The starting design was a nanobody modelled against a DUF4365 domain-containing protein from Chromobacteriaceae. Every structure and outcome here was computed, and none has been checked by experiment.

Target: MTAWRLVAYKQLNARQKENYNFQKLAAALADYGFNCLRLTDDWEGADFIACHVDGQTFLKVQLKGRLAFDRKYCGKNIHIAFRDGDHFYLYPHDVLLNDVMALGLVKGSDSWEQKGTYHFSSLSQKQLNLLRPYRIAPYRR

Starting design: QVQLQESGGGLVQAGGSLRLSCAASGNIVILINMGWYRQAPGKEREFVAAITLDGSTNYADSVKGRFTISRDNAKNTVYLQMNSLKPEDTAVYYCASLLIDYWGQGTQVTVSS

Modelled complex:
Amino acid sequence: MTAWRLVAYKQLNARQKENYNFQKLAAALADYGFNCLRLTDDWEGADFIACHVDGQTFLKVQLKGRLAFDRKYCGKNIHIAFRDGDHFYLYPHDVLLNDVMALGLVKGSDSWEQKGTYHFSSLSQKQLNLLRPYRIAPYRR
Amino acid sequence: QVQLQESGGGLVQAGGSLRLSCAASGNIVILINMGWYRQAPGKEREFVAAITLDGSTNYADSVKGRFTISRDNAKNTVYLQMNSLKPEDTAVYYCASLLIDYWGQGTQVTVSS
């Protein structure tokens, strides 16, 4: 007797969540022509390289659990990807950091000024609107 | 191989209108989520507007109600309709493919008082 049952995401441990999110993100990117190649090391802050079938577009991607910024990624042409609900977001780190700072966030915070890191525990509607251009829509056809 | 080409900039009087175009050559991926940024002399580049593949739009507060972003997927072209222009809208306007961080060369918009 073999029956496959759904496994709730929150029941997964941290490594399993990472693998789950990578596979789902890679599947979404595949519809847009990307092949995702996992890195064995955290090379220059990237978890994987997204390689487009055009042979010319390559993204260095760090997979995070939430919207986050880190000073160590500045100037490194790093993309960040994360999951929120049923959506994946993929953003150029430095570009979105600048946009968020223009809204009066991140700059002046203790975490950013002292540690050079900042993350959002939850997303407001204003932050979701800012992120919408970076949403990877699931392909429905 | 992919190129983003802005056009439609120029000199216009305050209160006037311009329509910027951004034509892409290459594959469809570069036009998934597109945006406009602008940069005035001595200032940081700032977000203006964005449009997703499904047509959802997003605007900076400074341009809401005056600017409209739209797209024509058959022509691989994104537009920025700019109405009620003000001298502070003077800048170089850049078209961008937001997911892949790819940018055009920019087009100058100058609004005289």

Numbering runs sequentially along each chain, not by an antibody scheme. The binder's CDR3 lay across a largely hydrophobic surface formed by target L59, L90, P92, P133 and Y134. CDR1 reached target Y32, H52 and the loop around P133, CDR2 also met P133, and the framework hydrogen-bonded to target N98 and D99.

The first variant swapped N to L at position 27 in CDR1 and N to S at position 58 in CDR2. Binder N27 had only grazed target D54, and N58 had grazed target N129, L130 and P133. The predicted interface became neither stronger nor weaker, so the starting design stayed. L27 now also brushed target Q56, and S58 traded target L130 for R132, all probably too lightly to matter.

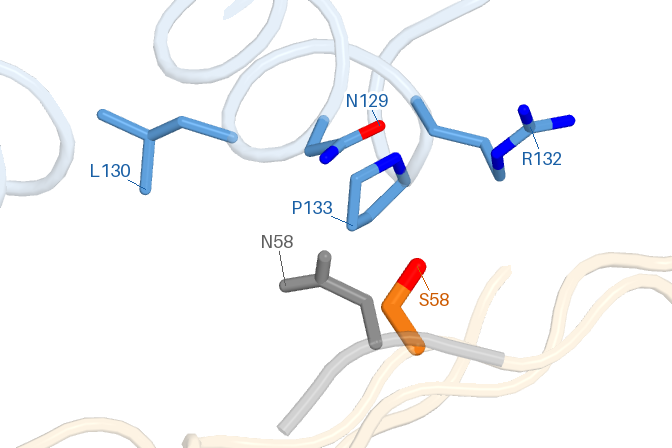
N to S at position 58, with the old side chain gray, the new one orange, and target N129, L130, R132 and P133 blue. The close-ups each come from a single predicted structure, whose polar contacts are dashed; some don't hold up in repeat predictions, and the text doesn't count them.

The next variant paired N to T at position 58 with L to T at position 99 in CDR3, where leucine had rested against target L90 and Y134. The computed verdict was detrimental. T58 made only glancing contacts, while T99 kept a backbone hydrogen bond to target H79 but lost the packing. A small polar side chain may cover that hydrophobic patch poorly, though neither swap was tested alone.

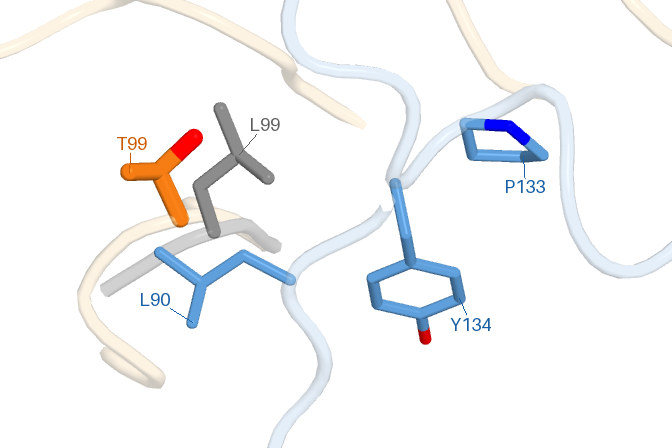
L to T at position 99, with target L90, P133 and Y134.

L to G at position 98 removed a CDR3 side chain that had lain against target P133 and Y134. Predicted binding was greatly diminished. The binder could no longer be placed with confidence, perhaps because glycine both left those rings uncovered and loosened CDR3.

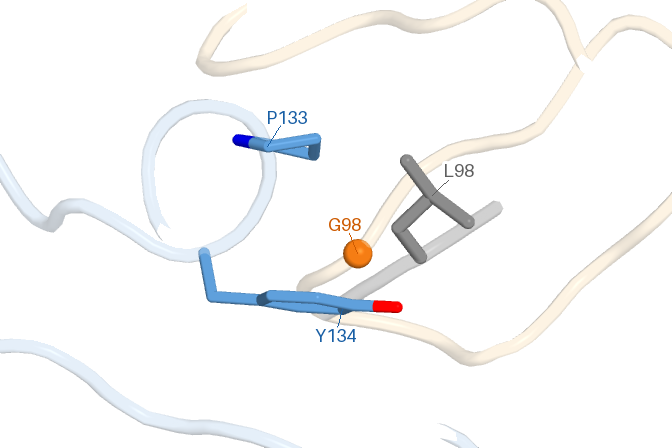
L to G at position 98, with target P133 and Y134.

I to L at position 100 changed a CDR3 residue that had met target strand residues T57 and L59. Relative to the best design so far, it made a poorer predicted binder. L100 held on to L59 but not T57. The two side chains are equal in size, so branching close to the backbone may suit this position.

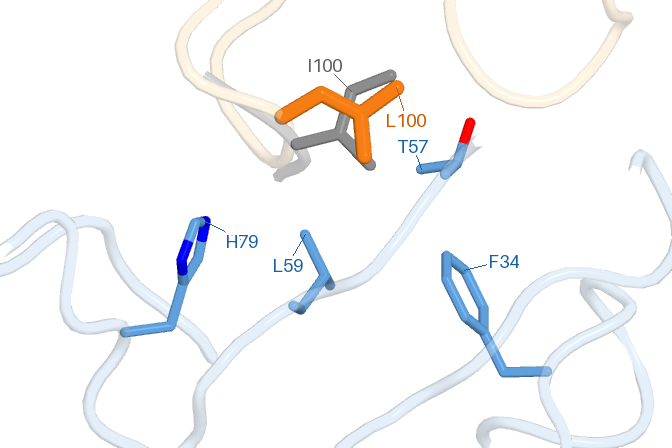
I to L at position 100, with target F34, T57, L59 and H79.

N to Q at position 33 in CDR1 came with L to R at position 98. Both old residues had touched target P133, and N33 had hydrogen-bonded to the target backbone at P133 and R135. With these swaps in place, the design was expected to bind far worse. No reliable binding arrangement emerged. Glutamine may have been too long, or arginine's charge ill suited to a hydrophobic site.

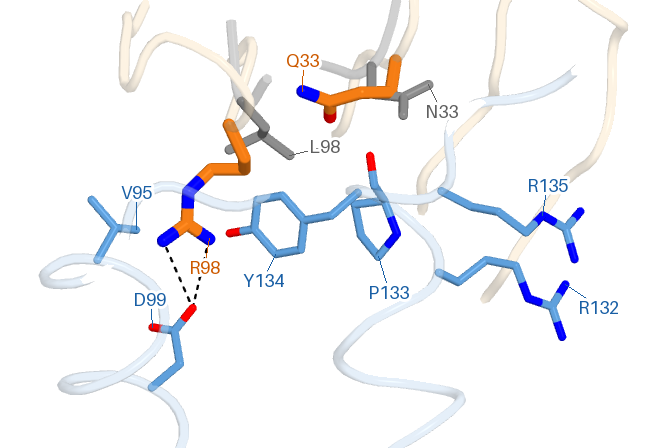
L to R at position 98 and N to Q at position 33, with target V95, D99 and R132 through R135.

Another variant swapped I to M at position 32, which had leaned on target Y32, and N to H at position 33, beside target P133. It was predicted to leave the binder far less able to bind. The modelled complex was too uncertain to read contacts from. A histidine ring could have crowded the target loop, but methionine may have contributed.

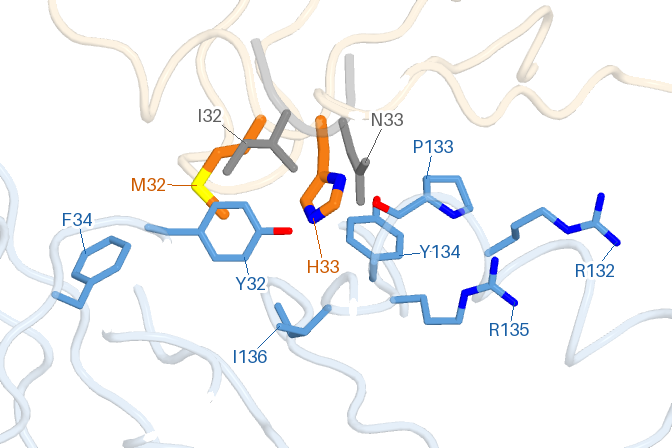
N to H at position 33 and I to M at position 32, with target Y32, F34 and R132 through I136.

L to S at position 98 and L to Q at position 99 replaced the leucines covering target L90, P133 and Y134. Under these swaps the predicted interface became much weaker, with no trustworthy placement of the binder. Polar side chains probably gained too little from burial on this greasy surface.

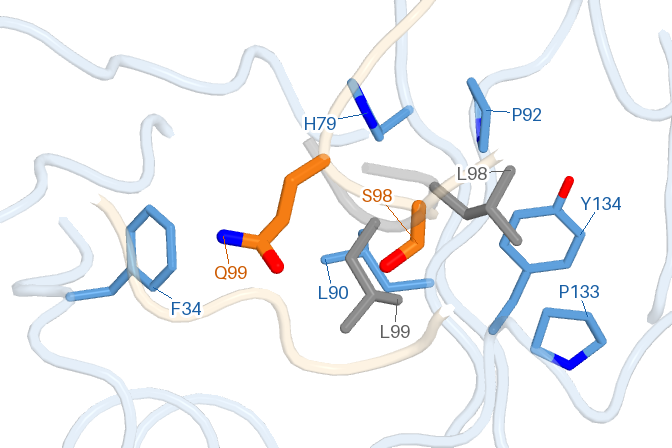
L to S at position 98 and L to Q at position 99, with target residues including H79, L90, P133 and Y134.

Next came N to Y at position 27, near target D54, and L to M at position 99, over target L90 and Y134. The pair was computed to be inconsequential, and the starting design remained the best design so far. Y27 settled against target D54, and M99 kept leucine's contacts and added target I136. These gains may have been offset elsewhere, as binder N33 lost its bond to target R135 and binder I100 drew away from target T57.

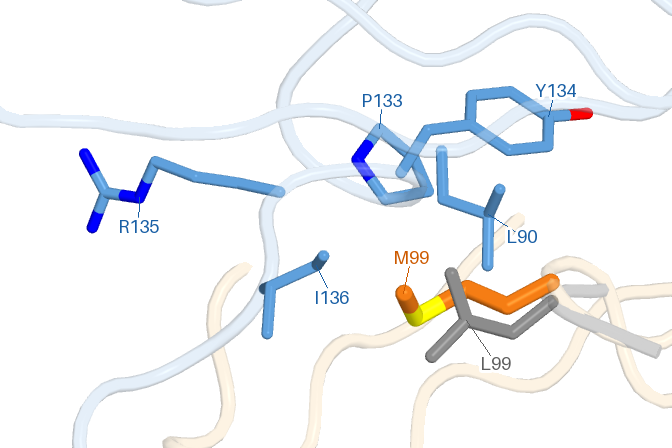
L to M at position 99, with target L90 and P133 through I136.

N to R at position 27 was examined with N to T at position 58, replacing the asparagines that had skimmed target D54 and the region around N129. Predicted binding was enhanced, and both swaps were carried forward. R27 only brushed target Q56, and T58 only brushed target N129, R132 and P133. These contacts did not explain the gain, and neither swap could be credited alone.

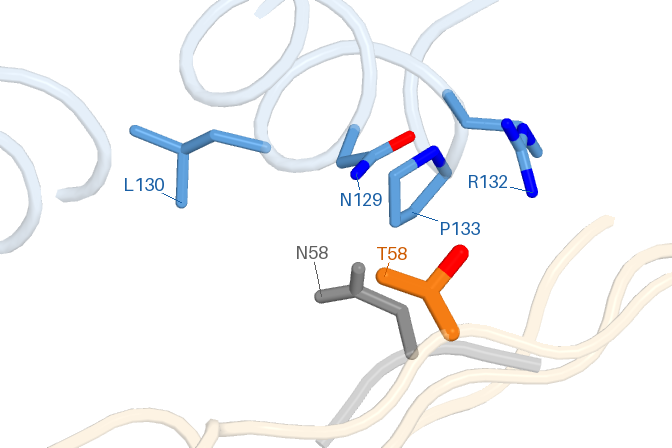
N to T at position 58, with target N129, L130, R132 and P133.

On that background came L to I at position 99 and D to N at position 101. Here L99 had lain against target Y134 and I136, and D101 against target P92. Compared with the best design so far, this was a better predicted binder, and both swaps were kept. I99 retained those contacts and the backbone bond to target H79 while adding L90, and N101 stayed on P92. Binder Q1 came against target Q56, while binder I100 eased off target T57. Better hydrophobic fit, removal of a charge beside proline, or both may have helped.

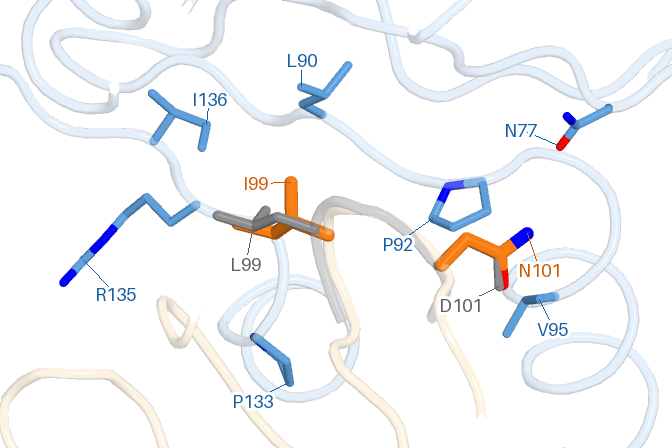
L to I at position 99 and D to N at position 101, with target residues including L90, P92 and I136.

I to V at position 100 shortened a side chain that by now only skimmed target F34, T57, L59 and H79. With valine in place, the design was expected to bind about the same, and the swap was not kept. V100 still brushed all but T57. Valine shares isoleucine's early branch, which may explain why it was tolerated where leucine, in an earlier background, was not.

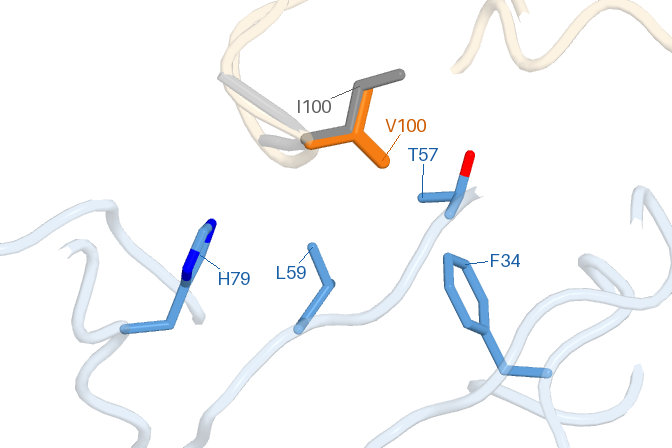
I to V at position 100, with target F34, T57, L59 and H79.

L to S at position 53 changed a CDR2 residue in faint contact with target Y32. It was predicted to leave the binder about as able to bind, and was set aside. S53 sat against Y32 and hydrogen-bonded to it, binder N33 and D54 gained bonds to target R135, and binder F47 met target P133. However, binder Q1 lost its packing against target Q56 and binder R45 its bond to target N98, possibly cancelling the gains.

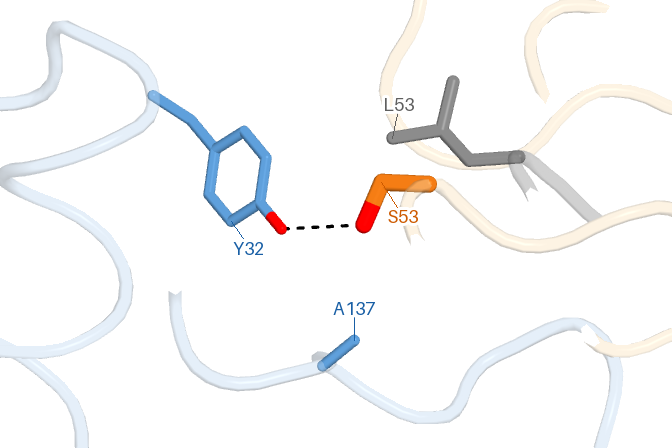
L to S at position 53, with target Y32 and A137.

S to E at position 56 put a charge in CDR2, where serine had grazed target R132. The modelled interface became neither stronger nor weaker, so serine stayed. E56 formed salt bridges with target R132 and R135, and binder N33 regained its bond to R135, while binder Q1 slipped from target Q56. Such bridges may only have repaid the cost of stripping water from the charges.

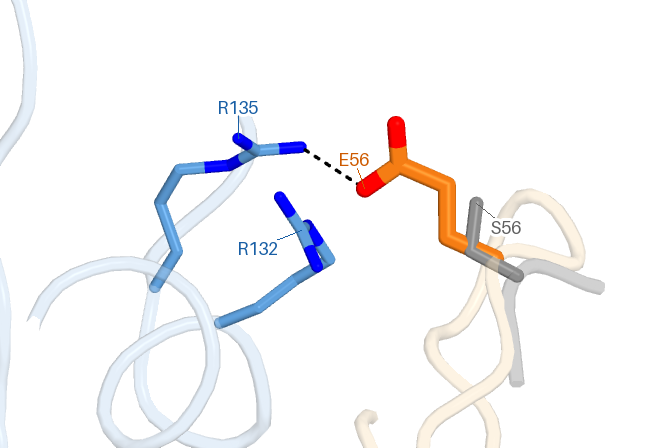
S to E at position 56, with target R132 and R135.

N to S at position 33 shortened the residue that had rested on target P133 and hydrogen-bonded to its backbone. The computed verdict was beneficial, and the swap was carried forward. S33 preserved both interactions, while binder T58, L98 and I100 closed against target N129, P133 and T57, respectively. A smaller side chain making the same bond probably let the binder sit more snugly.

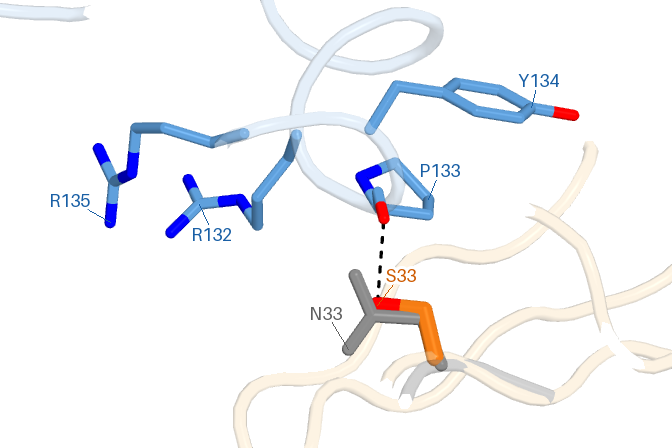
N to S at position 33, with target R132 through R135.

I to L at position 32 was then examined, at the CDR1 contact with target Y32. Predicted binding was essentially unaffected, and isoleucine stayed. L32 met the same ring, although binder I28 lost its packing against target V53. Either aliphatic shape seemed adequate here.

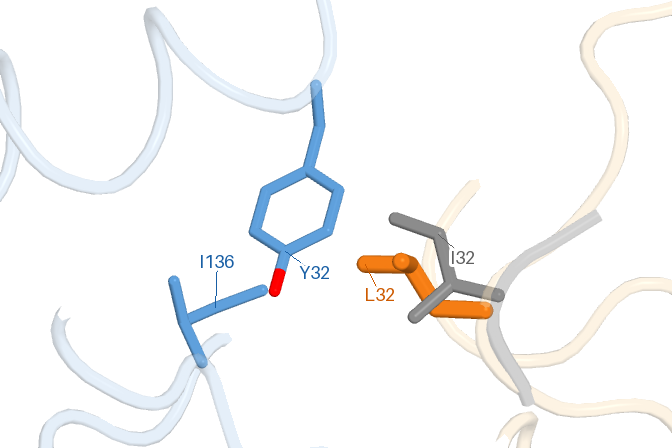
I to L at position 32, with target Y32 and I136.

S to D at position 33 replaced the serine bonded to the backbone of target P133. Against the best design so far, it made a far poorer predicted binder and was discarded. D33 still touched P133 but lost the hydrogen bond. Binder I28 and I100 came away from target V53 and T57, though binder Y102 gained a bond to T57. Proline's backbone can only accept hydrogen bonds, so aspartate, normally unable to donate one, probably left a charge facing a carbonyl oxygen.

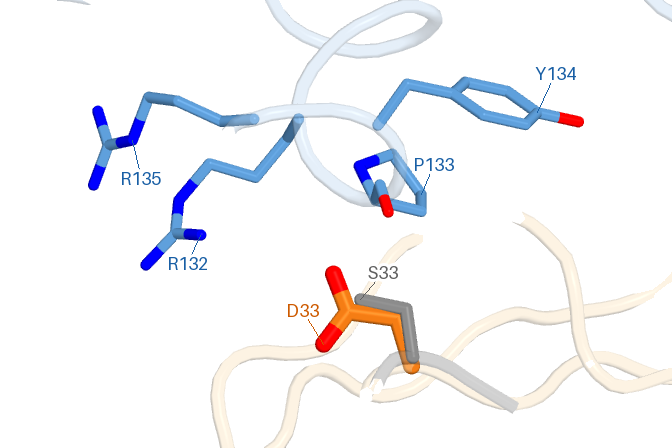
S to D at position 33, with target R132 through R135.

The overall best design carried N to R at position 27, N to S at position 33, N to T at position 58, L to I at position 99 and D to N at position 101. It was predicted to bind far better than the starting design, with a confidently modelled interface.

Final design: QVQLQESGGGLVQAGGSLRLSCAASGRIVILISMGWYRQAPGKEREFVAAITLDGSTTYADSVKGRFTISRDNAKNTVYLQMNSLKPEDTAVYYCASLIINYWGQGTQVTVSS

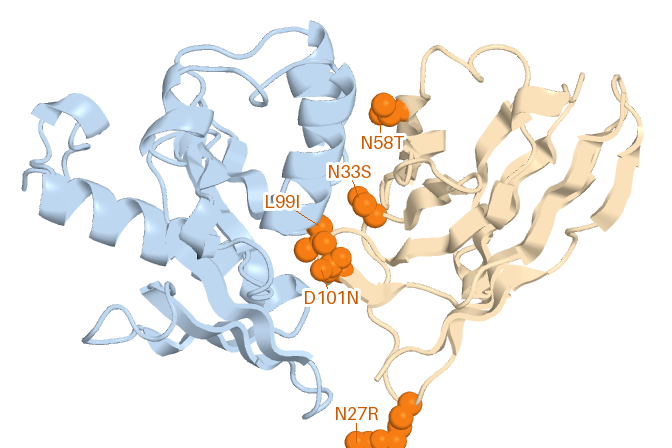
The final complex, with the target pale blue, the binder pale orange and side chains that differ from the start as orange spheres.

For this target, the predictions favor a hydrophobic CDR3: leucine at position 98 over target P133 and Y134, a sizeable nonpolar residue such as isoleucine at 99 against target L90, Y134 and I136, and isoleucine or valine at 100. They also favor a small, neutral hydrogen-bond donor at binder position 33, facing the target P133 backbone, and an aliphatic residue at 32 against target Y32. Binder R27 with T58, and I99 with N101, were favored as pairs, while extra polar contacts from positions 53 and 56 brought no clear gain. The predictions argue against glycine at 98, leucine at 100 and aspartate at 33 and, less certainly because those swaps came in pairs, against polar or charged residues at 98, polar ones at 99 and larger ones at 33.